# Mutating a nanobody against the small subunit of 3-isopropylmalate dehydratase

Target, from Eubacteriales: MIIKTQLKGKVHKFGDDITADYIFAGKHRAKAENVLDLKDYVFNEIRPGFAKTVTQGDILVAGENFGLGSSREHATTLIKALGIEAILAKSFARIFYRNCINIGLPVIECETDLINESDIIIVDLKKGTVNDLSTNQSMNFRPVPESLWQILECGGLVNYLKKIGEEG

Starting nanobody (VHH): QVQLQESGGGLVQAGGSLRLSCAASGSLDNIQVMGWYRQAPGKEREFVAAIDSDGEPLYADSVKGRFTISRDNAKNTVYLQMNSLKPEDTAVYYCAVLKQGDKVKFYWGQGTQVTVSS

Structure prediction before any mutation:
């Protein structure tokens, strides 16, 4: 399985304490039979029209406690379906972090105060670096632990479980 | 830190059924997946079935429709109902548990022999 280790995209910046309901409000769940058809409602409660502003490869950046609240798989799946290729935050709710890893969406804990809305950044997952091309700033982050990285490299948990069997 | 106790293996004729059980004990926080793998003599260990904490199952193609995985979260026990058994199902069946806390750790049982005679 091939996964991108260097990501380049436009930043969509949010604040602290972004809840799962802010990412995807439960009232929209019944509006389509195919969950992926609900991607237009991502962040619709706090940033109407957000889905239309996303280009494939874009990156979410946030503050503390991203993904608080219910453990809805739809939020993480829908973020990925929009074309978001990574999320950077100062910290994540643990269930949200795990759900991202399990669907092959990189999540990076790092300092985010210096990264601004609409900046163009390059994230190097192997080196553990973020380069902000808009501000000429660079920062390091602690790489994802090897055991979690193995799941990301497979593109998610389903592929990982099947690979572990083949290795035994 | 997780101990796994398998039971239910044995000898059965083709077309028969067996039910495997695996009880987990020890440090049980953050168990995300419980499942089964199998290894026949001279072959690599292969995935059979898994079930997540929400009860969503995943099956290998070779067993889909014949095997059913289920989980009792109160007892921390996973079950594998194996129907319509074939000689190619003969293997040692290993219970496995995936904990997904601050790091990911995979725990294995000691295995139980399933032998399907033609």
């Amino acid at each position: 399985m091939i996964i991108k280790t260097q990501l380049k995209g436009k930043v969509h910046k949010f604040g602290d304490d972004i809840t799962a309901d802010y990412i995807f409000a439960g009232k929209h769940r019944a509006k389509a039979e195919n969950v992926l058809d609900l991607k237009d409602y991502v962040f619709n409660e706090i940033r109407p029209g957000f889905a239309k502003t996303v280009t494939q490869g874009d990156i979410l950046v946030a503050g503390e406690n991203f993904g608080l609240g219910s453990s809805r798989e739809h939020a993480t799946t829908l973020i990925k379906a929009l074309g978001i290729e990574a999320i950077l935050a100062k910290s994540f709710a643990r269930i949200f972090y795990r759900n991202c890893i399990n669907i092959g969406l990189p999540v990076i804990e790092c300092e985010t105060d210096l990264i601004n809305e609409s900046d163009i950044i390059i994230v190097d997952l192997k080196k553990g670096t973020v380069n902000d091309l808009s501000t000429n700033q660079s920062m390091n982050f602690r790489p994802v632990p090897e055991s979690l990285w193995q799941i990301l490299e497979c593109g998610g948990l389903v592929n990982y479980l099947k690979k572990i069997g083949e290795e035994g | 830190q997780v101990q796994l106790q398998e039971s239910g293996g044995g000898l059965v004729q083709a077309g028969g059924s067996l039910r495997l059980s695996c009880a987990a004990s020890g440090s049980l926080d953050n168990i995300q997946v419980m499942g089964w793998y199998r290894q026949a003599p001279g072959k690599e260990r292969e995935f059979v079935a898994a079930i997540d904490s929400d009860g969503e199952p995943l099956y290998a193609d070779s067993v889909k429709g014949r095997f059913t995985i289920s989980r009792d979260n109160a007892k921390n026990t996973v079950y594998l109902q194996m129907n319509s058994l074939k000689p190619e199902d003969t293997a040692v069946y290993y219970c496995a548990v995936l904990k997904q806390g601050d790091k990911v750790k995979f725990y294995w049982g000691q295995g139980t022999q399933v032998t399907v005679s033609s």

The site comprises two helical stretches of the target and their neighboring loops. On one, target Arg98 and Asn102 hydrogen-bond to binder Gln32 and Gln100, in the CDR1 and CDR3 loops respectively. On the other, target Leu148, Ile151, Val158 and Leu161 present a nonpolar surface to the binder's loops and framework. Numbering is sequential along each chain and follows no antibody scheme. All structures and binding outcomes here are computed, not measured.

## Design 1: V33A

Predicted affinity following V33A turns out lower. Binder Val33, in CDR1, rests against target Leu161, whereas the alanine variant cannot be placed reliably. Trimming two methyl groups probably leaves a gap. The starting sequence remains the working design, the best so far and the basis for comparison.

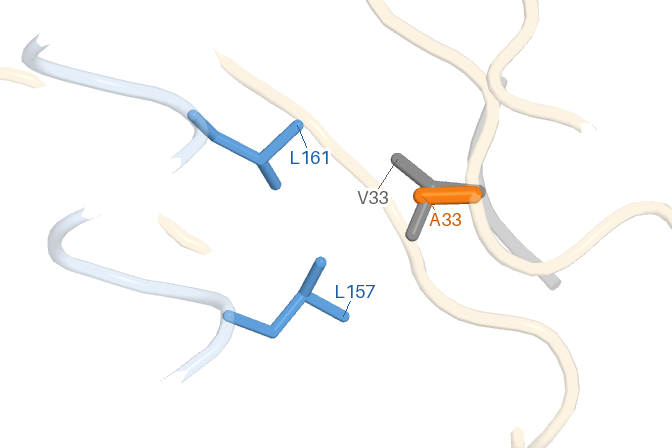
V33A beside target Leu157 and Leu161, with the old side chain gray, the new one orange and target residues blue. Dashes in these pictures mark polar contacts in a single prediction; the description keeps to bonds found in a majority of the models.

## Design 2: Q100D

Q100D is predicted to render the binder less potent than the working design, and is dropped. Binder Gln100 lies against target Arg98 and hydrogen-bonds to target Asn102. Aspartate gives no dependable binding geometry despite the nearby positive charge, perhaps because it is too short or costly to bury.

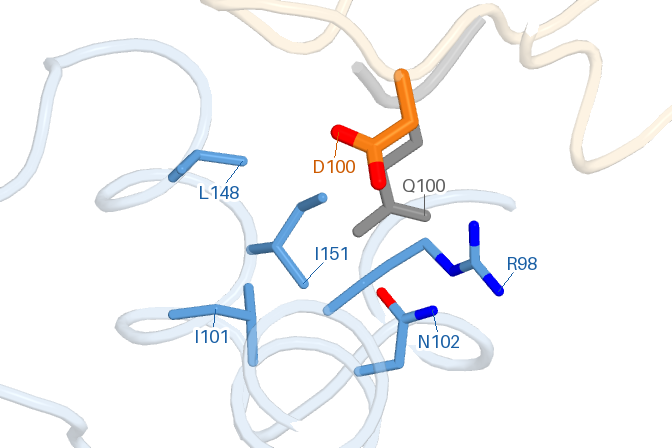
Q100D laid onto the earlier pose, near target Arg98, Ile101 and Asn102.

## Design 3: V33A and K105Y

This pair is expected to leave the binder less able to bind, and is discarded. Binder Lys105, in CDR3, has no persistent target contact to lose, and the variant's placement is uncertain. Tyrosine there apparently cannot compensate for shortening binder Val33 beside target Leu161.

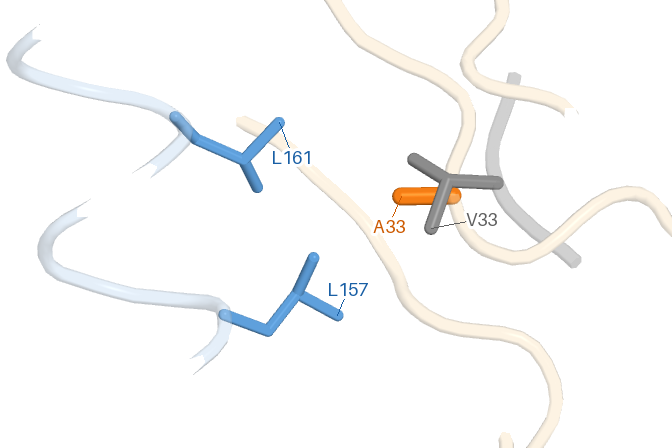
V33A with target Leu157 and Leu161.

## Design 4: V33A and Q100N

Computed affinity following V33A and Q100N is lower, so neither is kept. Both shorten contacting side chains, one facing target Leu161 and the other target Arg98 and Asn102. No trustworthy pose emerges to show which contacts survive.

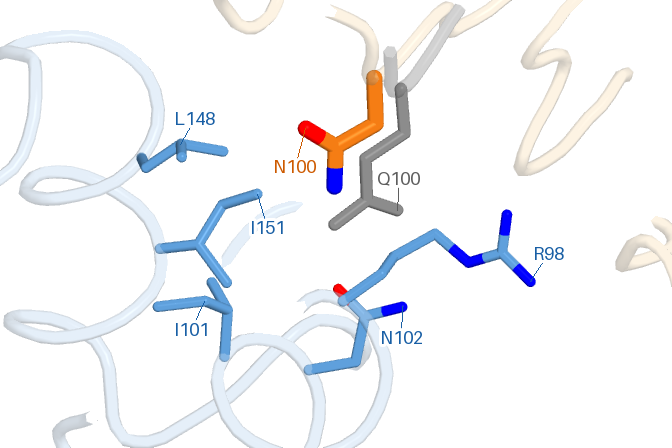
Q100N laid onto the earlier pose, near target Arg98 and Asn102.

## Design 5: K103E

K103E is predicted to make the binder more potent, and enters the working design. At this CDR3 position, lysine and glutamate alike only graze target Ser147. The charge reversal may act at longer range, but the contacts do not explain the gain.

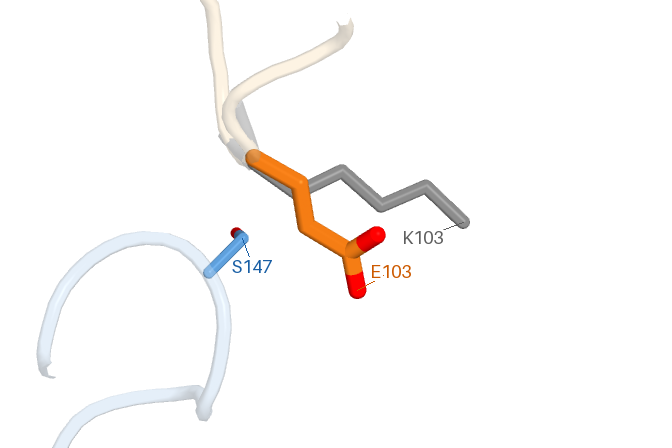
K103E beside target Ser147.

## Design 6: A50M, D102F and E103D

This variant is expected to bind less well, and is set aside. In CDR2, binder Met50 presses against target Leu161, which alanine hardly reaches, but binder Phe47 and Leu58 lose their packing with target Leu161 and Lys162, respectively. In CDR3, binder Phe102 and Asp103 make only glancing contacts, like their predecessors. Methionine may crowd its neighbors, although its effect is not isolated.

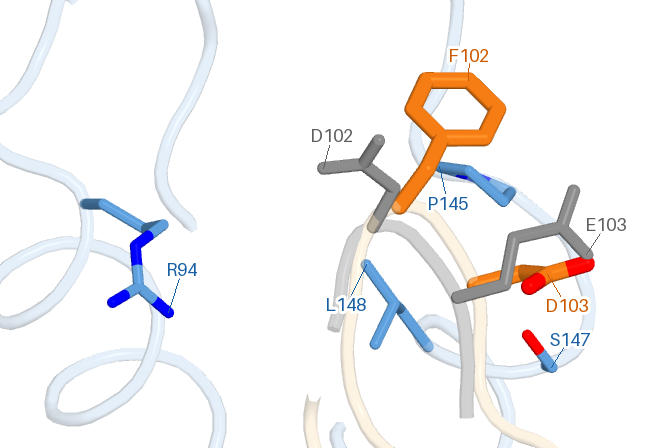
D102F and E103D near target Pro145, Ser147 and Leu148.

## Design 7: Q100N

Modelled affinity following Q100N alone turns out much lower, so glutamine stays. Its contacts with target Arg98 and Asn102 give way to an uncertain pose. Asparagine keeps the amide but is one methylene shorter, suggesting that reach matters here.

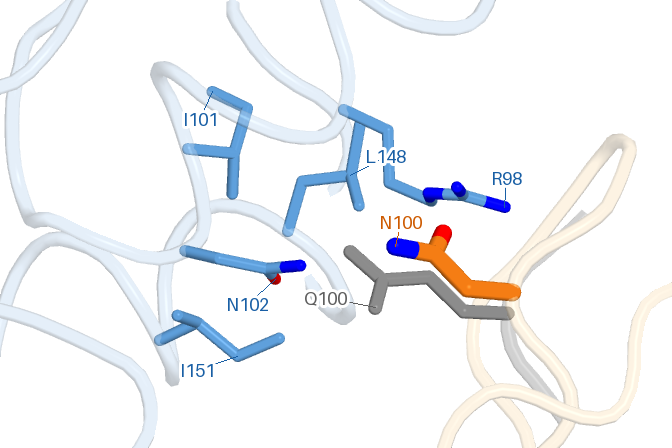
Q100N with target Arg98, Ile101 and Asn102.

## Design 8: L98V and Q100I

These CDR3 mutations are predicted to render the binder far less potent, and both are dropped. Beforehand, binder Leu98 leans on target Tyr160 and binder Gln100 meets target Arg98 and Asn102; afterward, no convincing complex forms in the model. Both replacements branch close to the backbone and may fit poorly, but their effects cannot be separated.

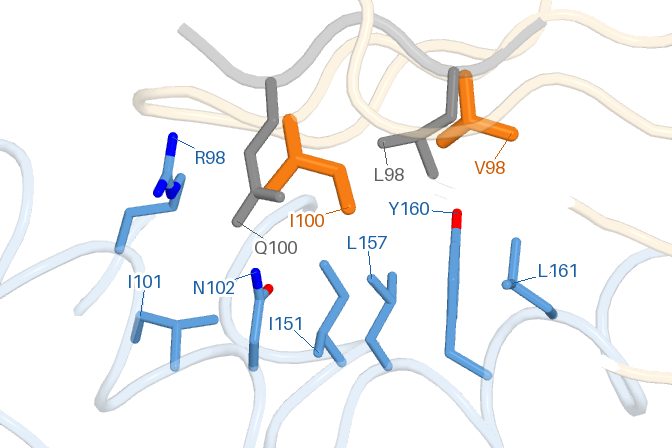
L98V and Q100I laid onto the earlier pose, near target Arg98, Asn102 and Tyr160.

## Design 9: S53Y, Q100L and F106W

This variant is expected to bind better, and becomes the working design. In CDR2, where serine has no lasting contact, binder Tyr53 lies against target Arg98 and hydrogen-bonds to the side chain and backbone of target Asn99. Binder Leu100 trades glutamine's contacts for nonpolar packing with target Ile101. In CDR3, binder Trp106 retains phenylalanine's contacts with target Leu161 and Ile164, while its larger ring, which carries an NH donor, adds packing and a hydrogen bond to target Tyr160.

CDR1 also gains hydrogen bonds, from binder Asn30 to target Arg94 and from binder Ile31 and Gln32 to target Arg98. No single mutation can be credited.

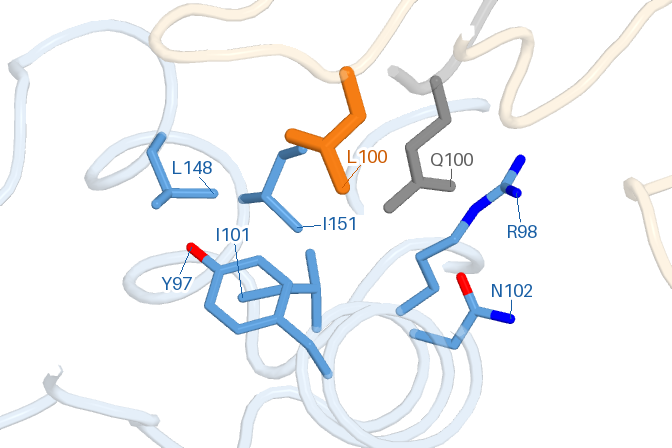
Q100L among target Tyr97, Arg98, Ile101 and Asn102.

## Design 10: Y53W

Predicted affinity following Y53W is much lower, so tyrosine is retained. Tryptophan contacts target Ile95 and Arg98 but gives up the hydrogen bonds to target Asn99, and binder Gln32 loses its bond to the target Arg98 backbone. The double ring may be too bulky here.

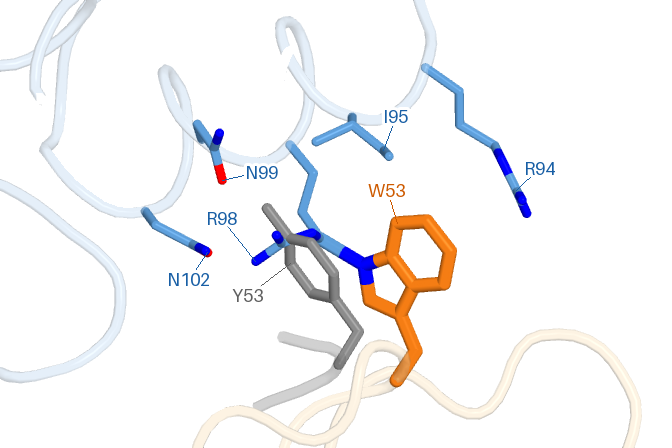
Y53W near target Ile95, Arg98 and Asn99.

## Design 11: I31L

I31L is predicted to make the binder far less potent, and is rejected. The backbone of binder Ile31 hydrogen-bonds to target Arg98, whereas leucine holds no stable contact. Neighboring binder Gln32 also loses contacts with target Arg98 and Asn102. Isoleucine's branching probably helps to shape CDR1.

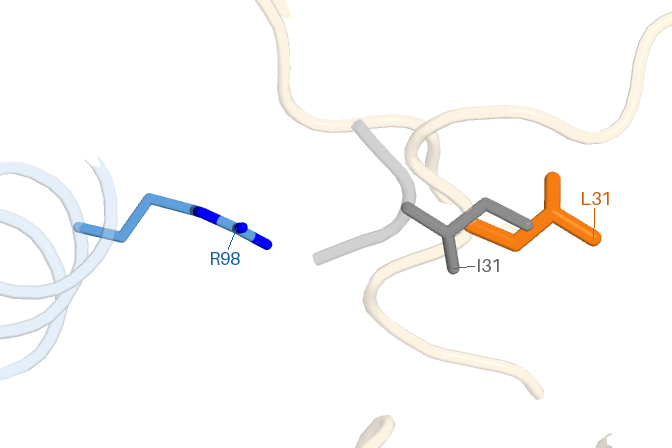
I31L beside target Arg98.

## Design 12: D102N

D102N is expected to leave the binder less able to bind, and is not kept. In the working design, binder Asp102 forms a salt bridge with target Arg142. Neutral asparagine merely brushes target Pro145 and Leu148, and binder Gln32 exchanges contacts with target Arg98 and Asn102 for target Leu157. Losing the ion pair with little in return may explain the decline.

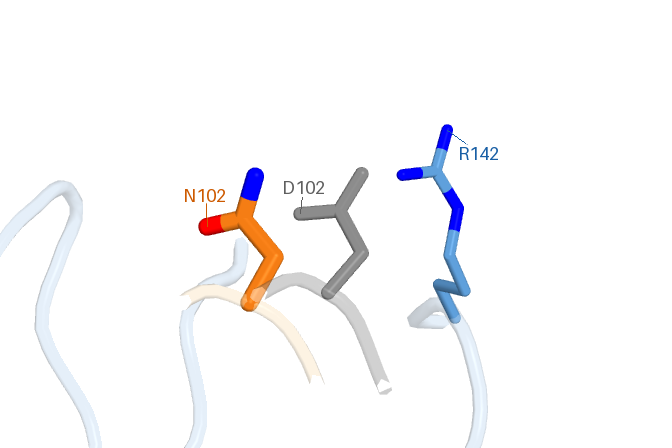
D102N beside target Arg142.

## Design 13: D102Y

Computed affinity following D102Y turns out higher, and the mutation is carried forward. The salt bridge again disappears, but tyrosine lies against target Arg142 and Pro145 and hydrogen-bonds to the backbone of target Pro143. Binder Tyr53 also gains contact with target Ile95. A ring with a polar tip appears to more than repay the lost charge.

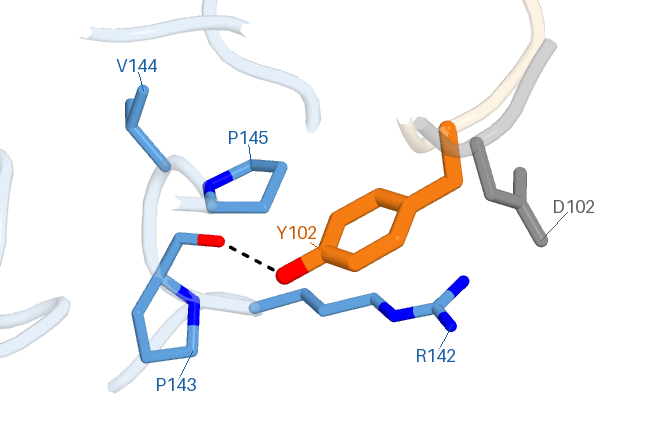
D102Y with target Arg142, Pro143 and Pro145.

## Design 14: D29S

D29S is predicted to leave the binder about equally potent, and the working design stands. Neither side chain at this CDR1 position engages the target consistently, which fits the outcome.

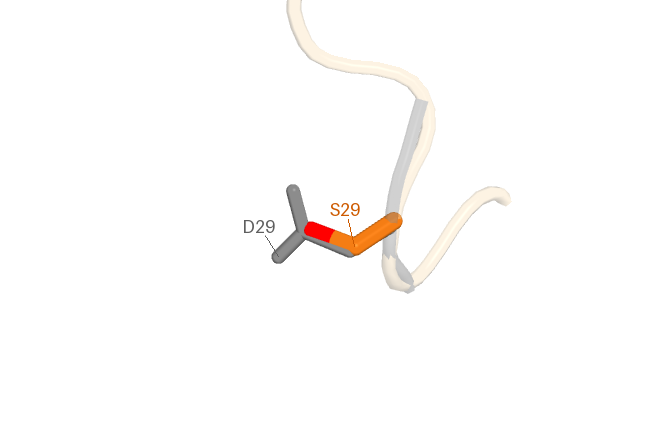
D29S, with no target residue near enough to draw.

## Design 15: L98R

The L98R variant is expected to bind far less well, so leucine stays. The new arginine still lies against target Tyr160 and hydrogen-bonds to it, to target Gln150 and to the target Ser147 backbone. However, the binder shifts: its Ile31 and Gln32 lose hydrogen bonds to target Arg98, and its Glu44 approaches the like-charged target Glu166. These costs seem to outweigh the new bonds.

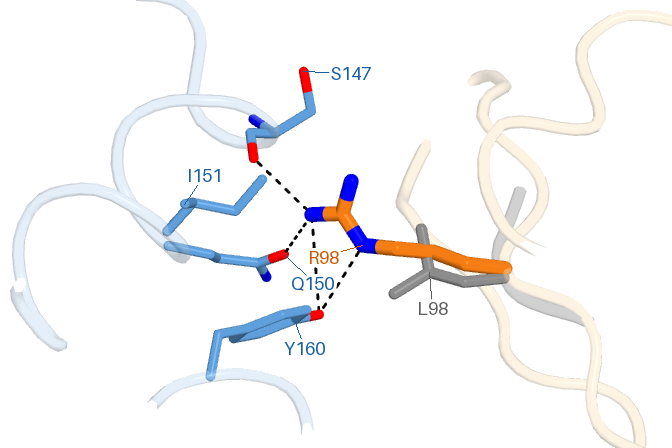
L98R near target Ser147, Gln150 and Tyr160, with the old binder laid onto the new pose.

## Design 16: V104Y

Modelled affinity following V104Y is much lower, and the mutation is discarded. Binder Val104, in CDR3, nestles against target Ser147, Leu148 and Ile151, with a backbone hydrogen bond to the serine. Tyrosine preserves most of this and bonds to target Asn102, but CDR1 loses hydrogen bonds to target Arg98. The large ring probably disturbs the surrounding fit.

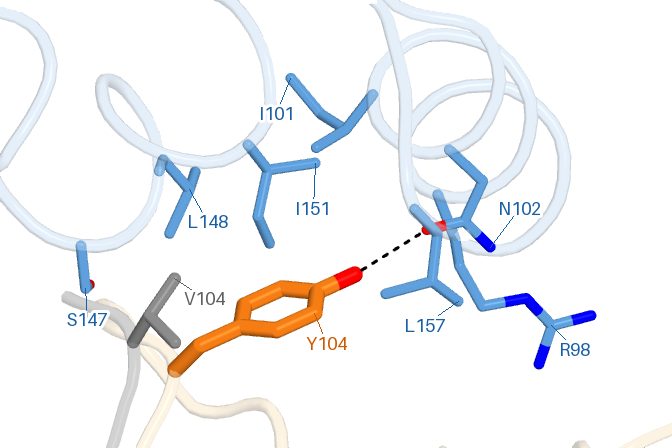
V104Y among target Asn102, Ser147, Leu148 and Ile151.

## Design 17: V104T

V104T is predicted to render the binder far less potent, so valine remains. Threonine adds a hydrogen bond to target Ser147 but loses packing with target Leu148 and Ile151, and binder Gln32, Tyr53 and Leu98 also lose contacts. Because threonine is about valine's size, nonpolar character appears to matter as well as bulk.

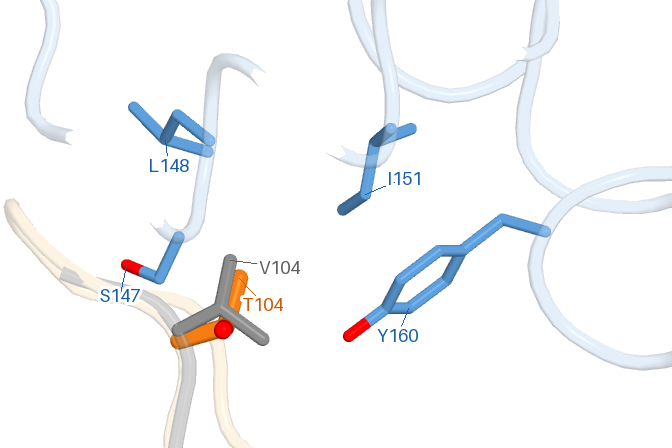
V104T with target Ser147, Leu148 and Ile151.

## Design 18: Y53F and D54T

These CDR2 mutations are expected to leave the binder better able to bind, and both are kept. Binder Phe53 rests against target Arg98 and Asn99, without tyrosine's hydrogen bonds or its contact with target Ile95. Binder Thr54 skims target Asn99, where aspartate skims target Ser71. The tyrosine hydroxyl seems dispensable in this pairing, but the contacts neither explain the gain nor assign it to one mutation.

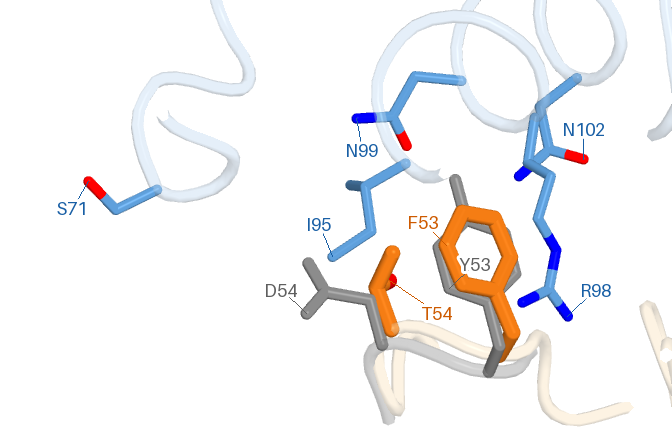
Y53F and D54T near target Ser71, Ile95, Arg98 and Asn99.

## The resulting nanobody

Design 18 is the best overall, with predicted binding far better than at the start. It carries S53F, D54T, Q100L, D102Y, K103E and F106W.

Final sequence: QVQLQESGGGLVQAGGSLRLSCAASGSLDNIQVMGWYRQAPGKEREFVAAIDFTGEPLYADSVKGRFTISRDNAKNTVYLQMNSLKPEDTAVYYCAVLKLGYEVKWYWGQGTQVTVSS

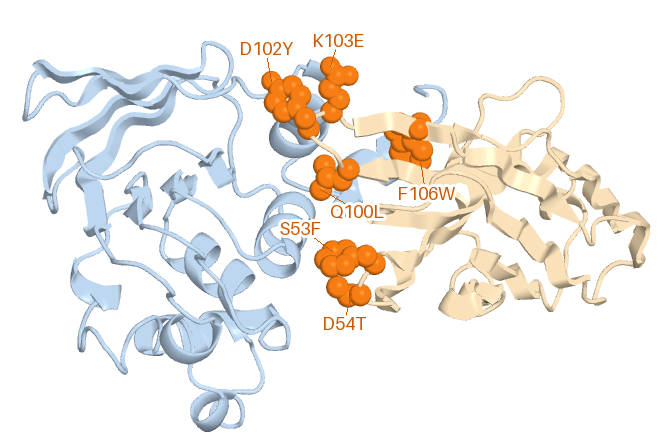
The final complex, with the target pale blue, the binder pale orange and side chains that differ from the start as orange spheres.

## What this target wants from a binder

The predictions favor close nonpolar packing along the target from Leu148 to Ile164. Binder Val33, Leu98 and Val104 supply it, alongside Leu58 and the aromatic Tyr37, Phe47 and Trp106. Around target Arg98, they favor preserving the hydrogen bonds of binder Ile31 and Gln32, with a single aromatic ring at binder position 53 and leucine at 100, although these last two improve the design only in combinations. They also favor tyrosine at binder position 102, against the target's loop, and glutamate over lysine at 103.

The binder changes that the predictions disfavor are shortening residue 33, leucine at 31, tryptophan at 53, arginine at 98, short polar residues at 100, asparagine at 102, and added bulk or polarity at 104. In these models, an extra hydrogen bond is a poor trade for lost packing or a loosened CDR1 hold on target Arg98.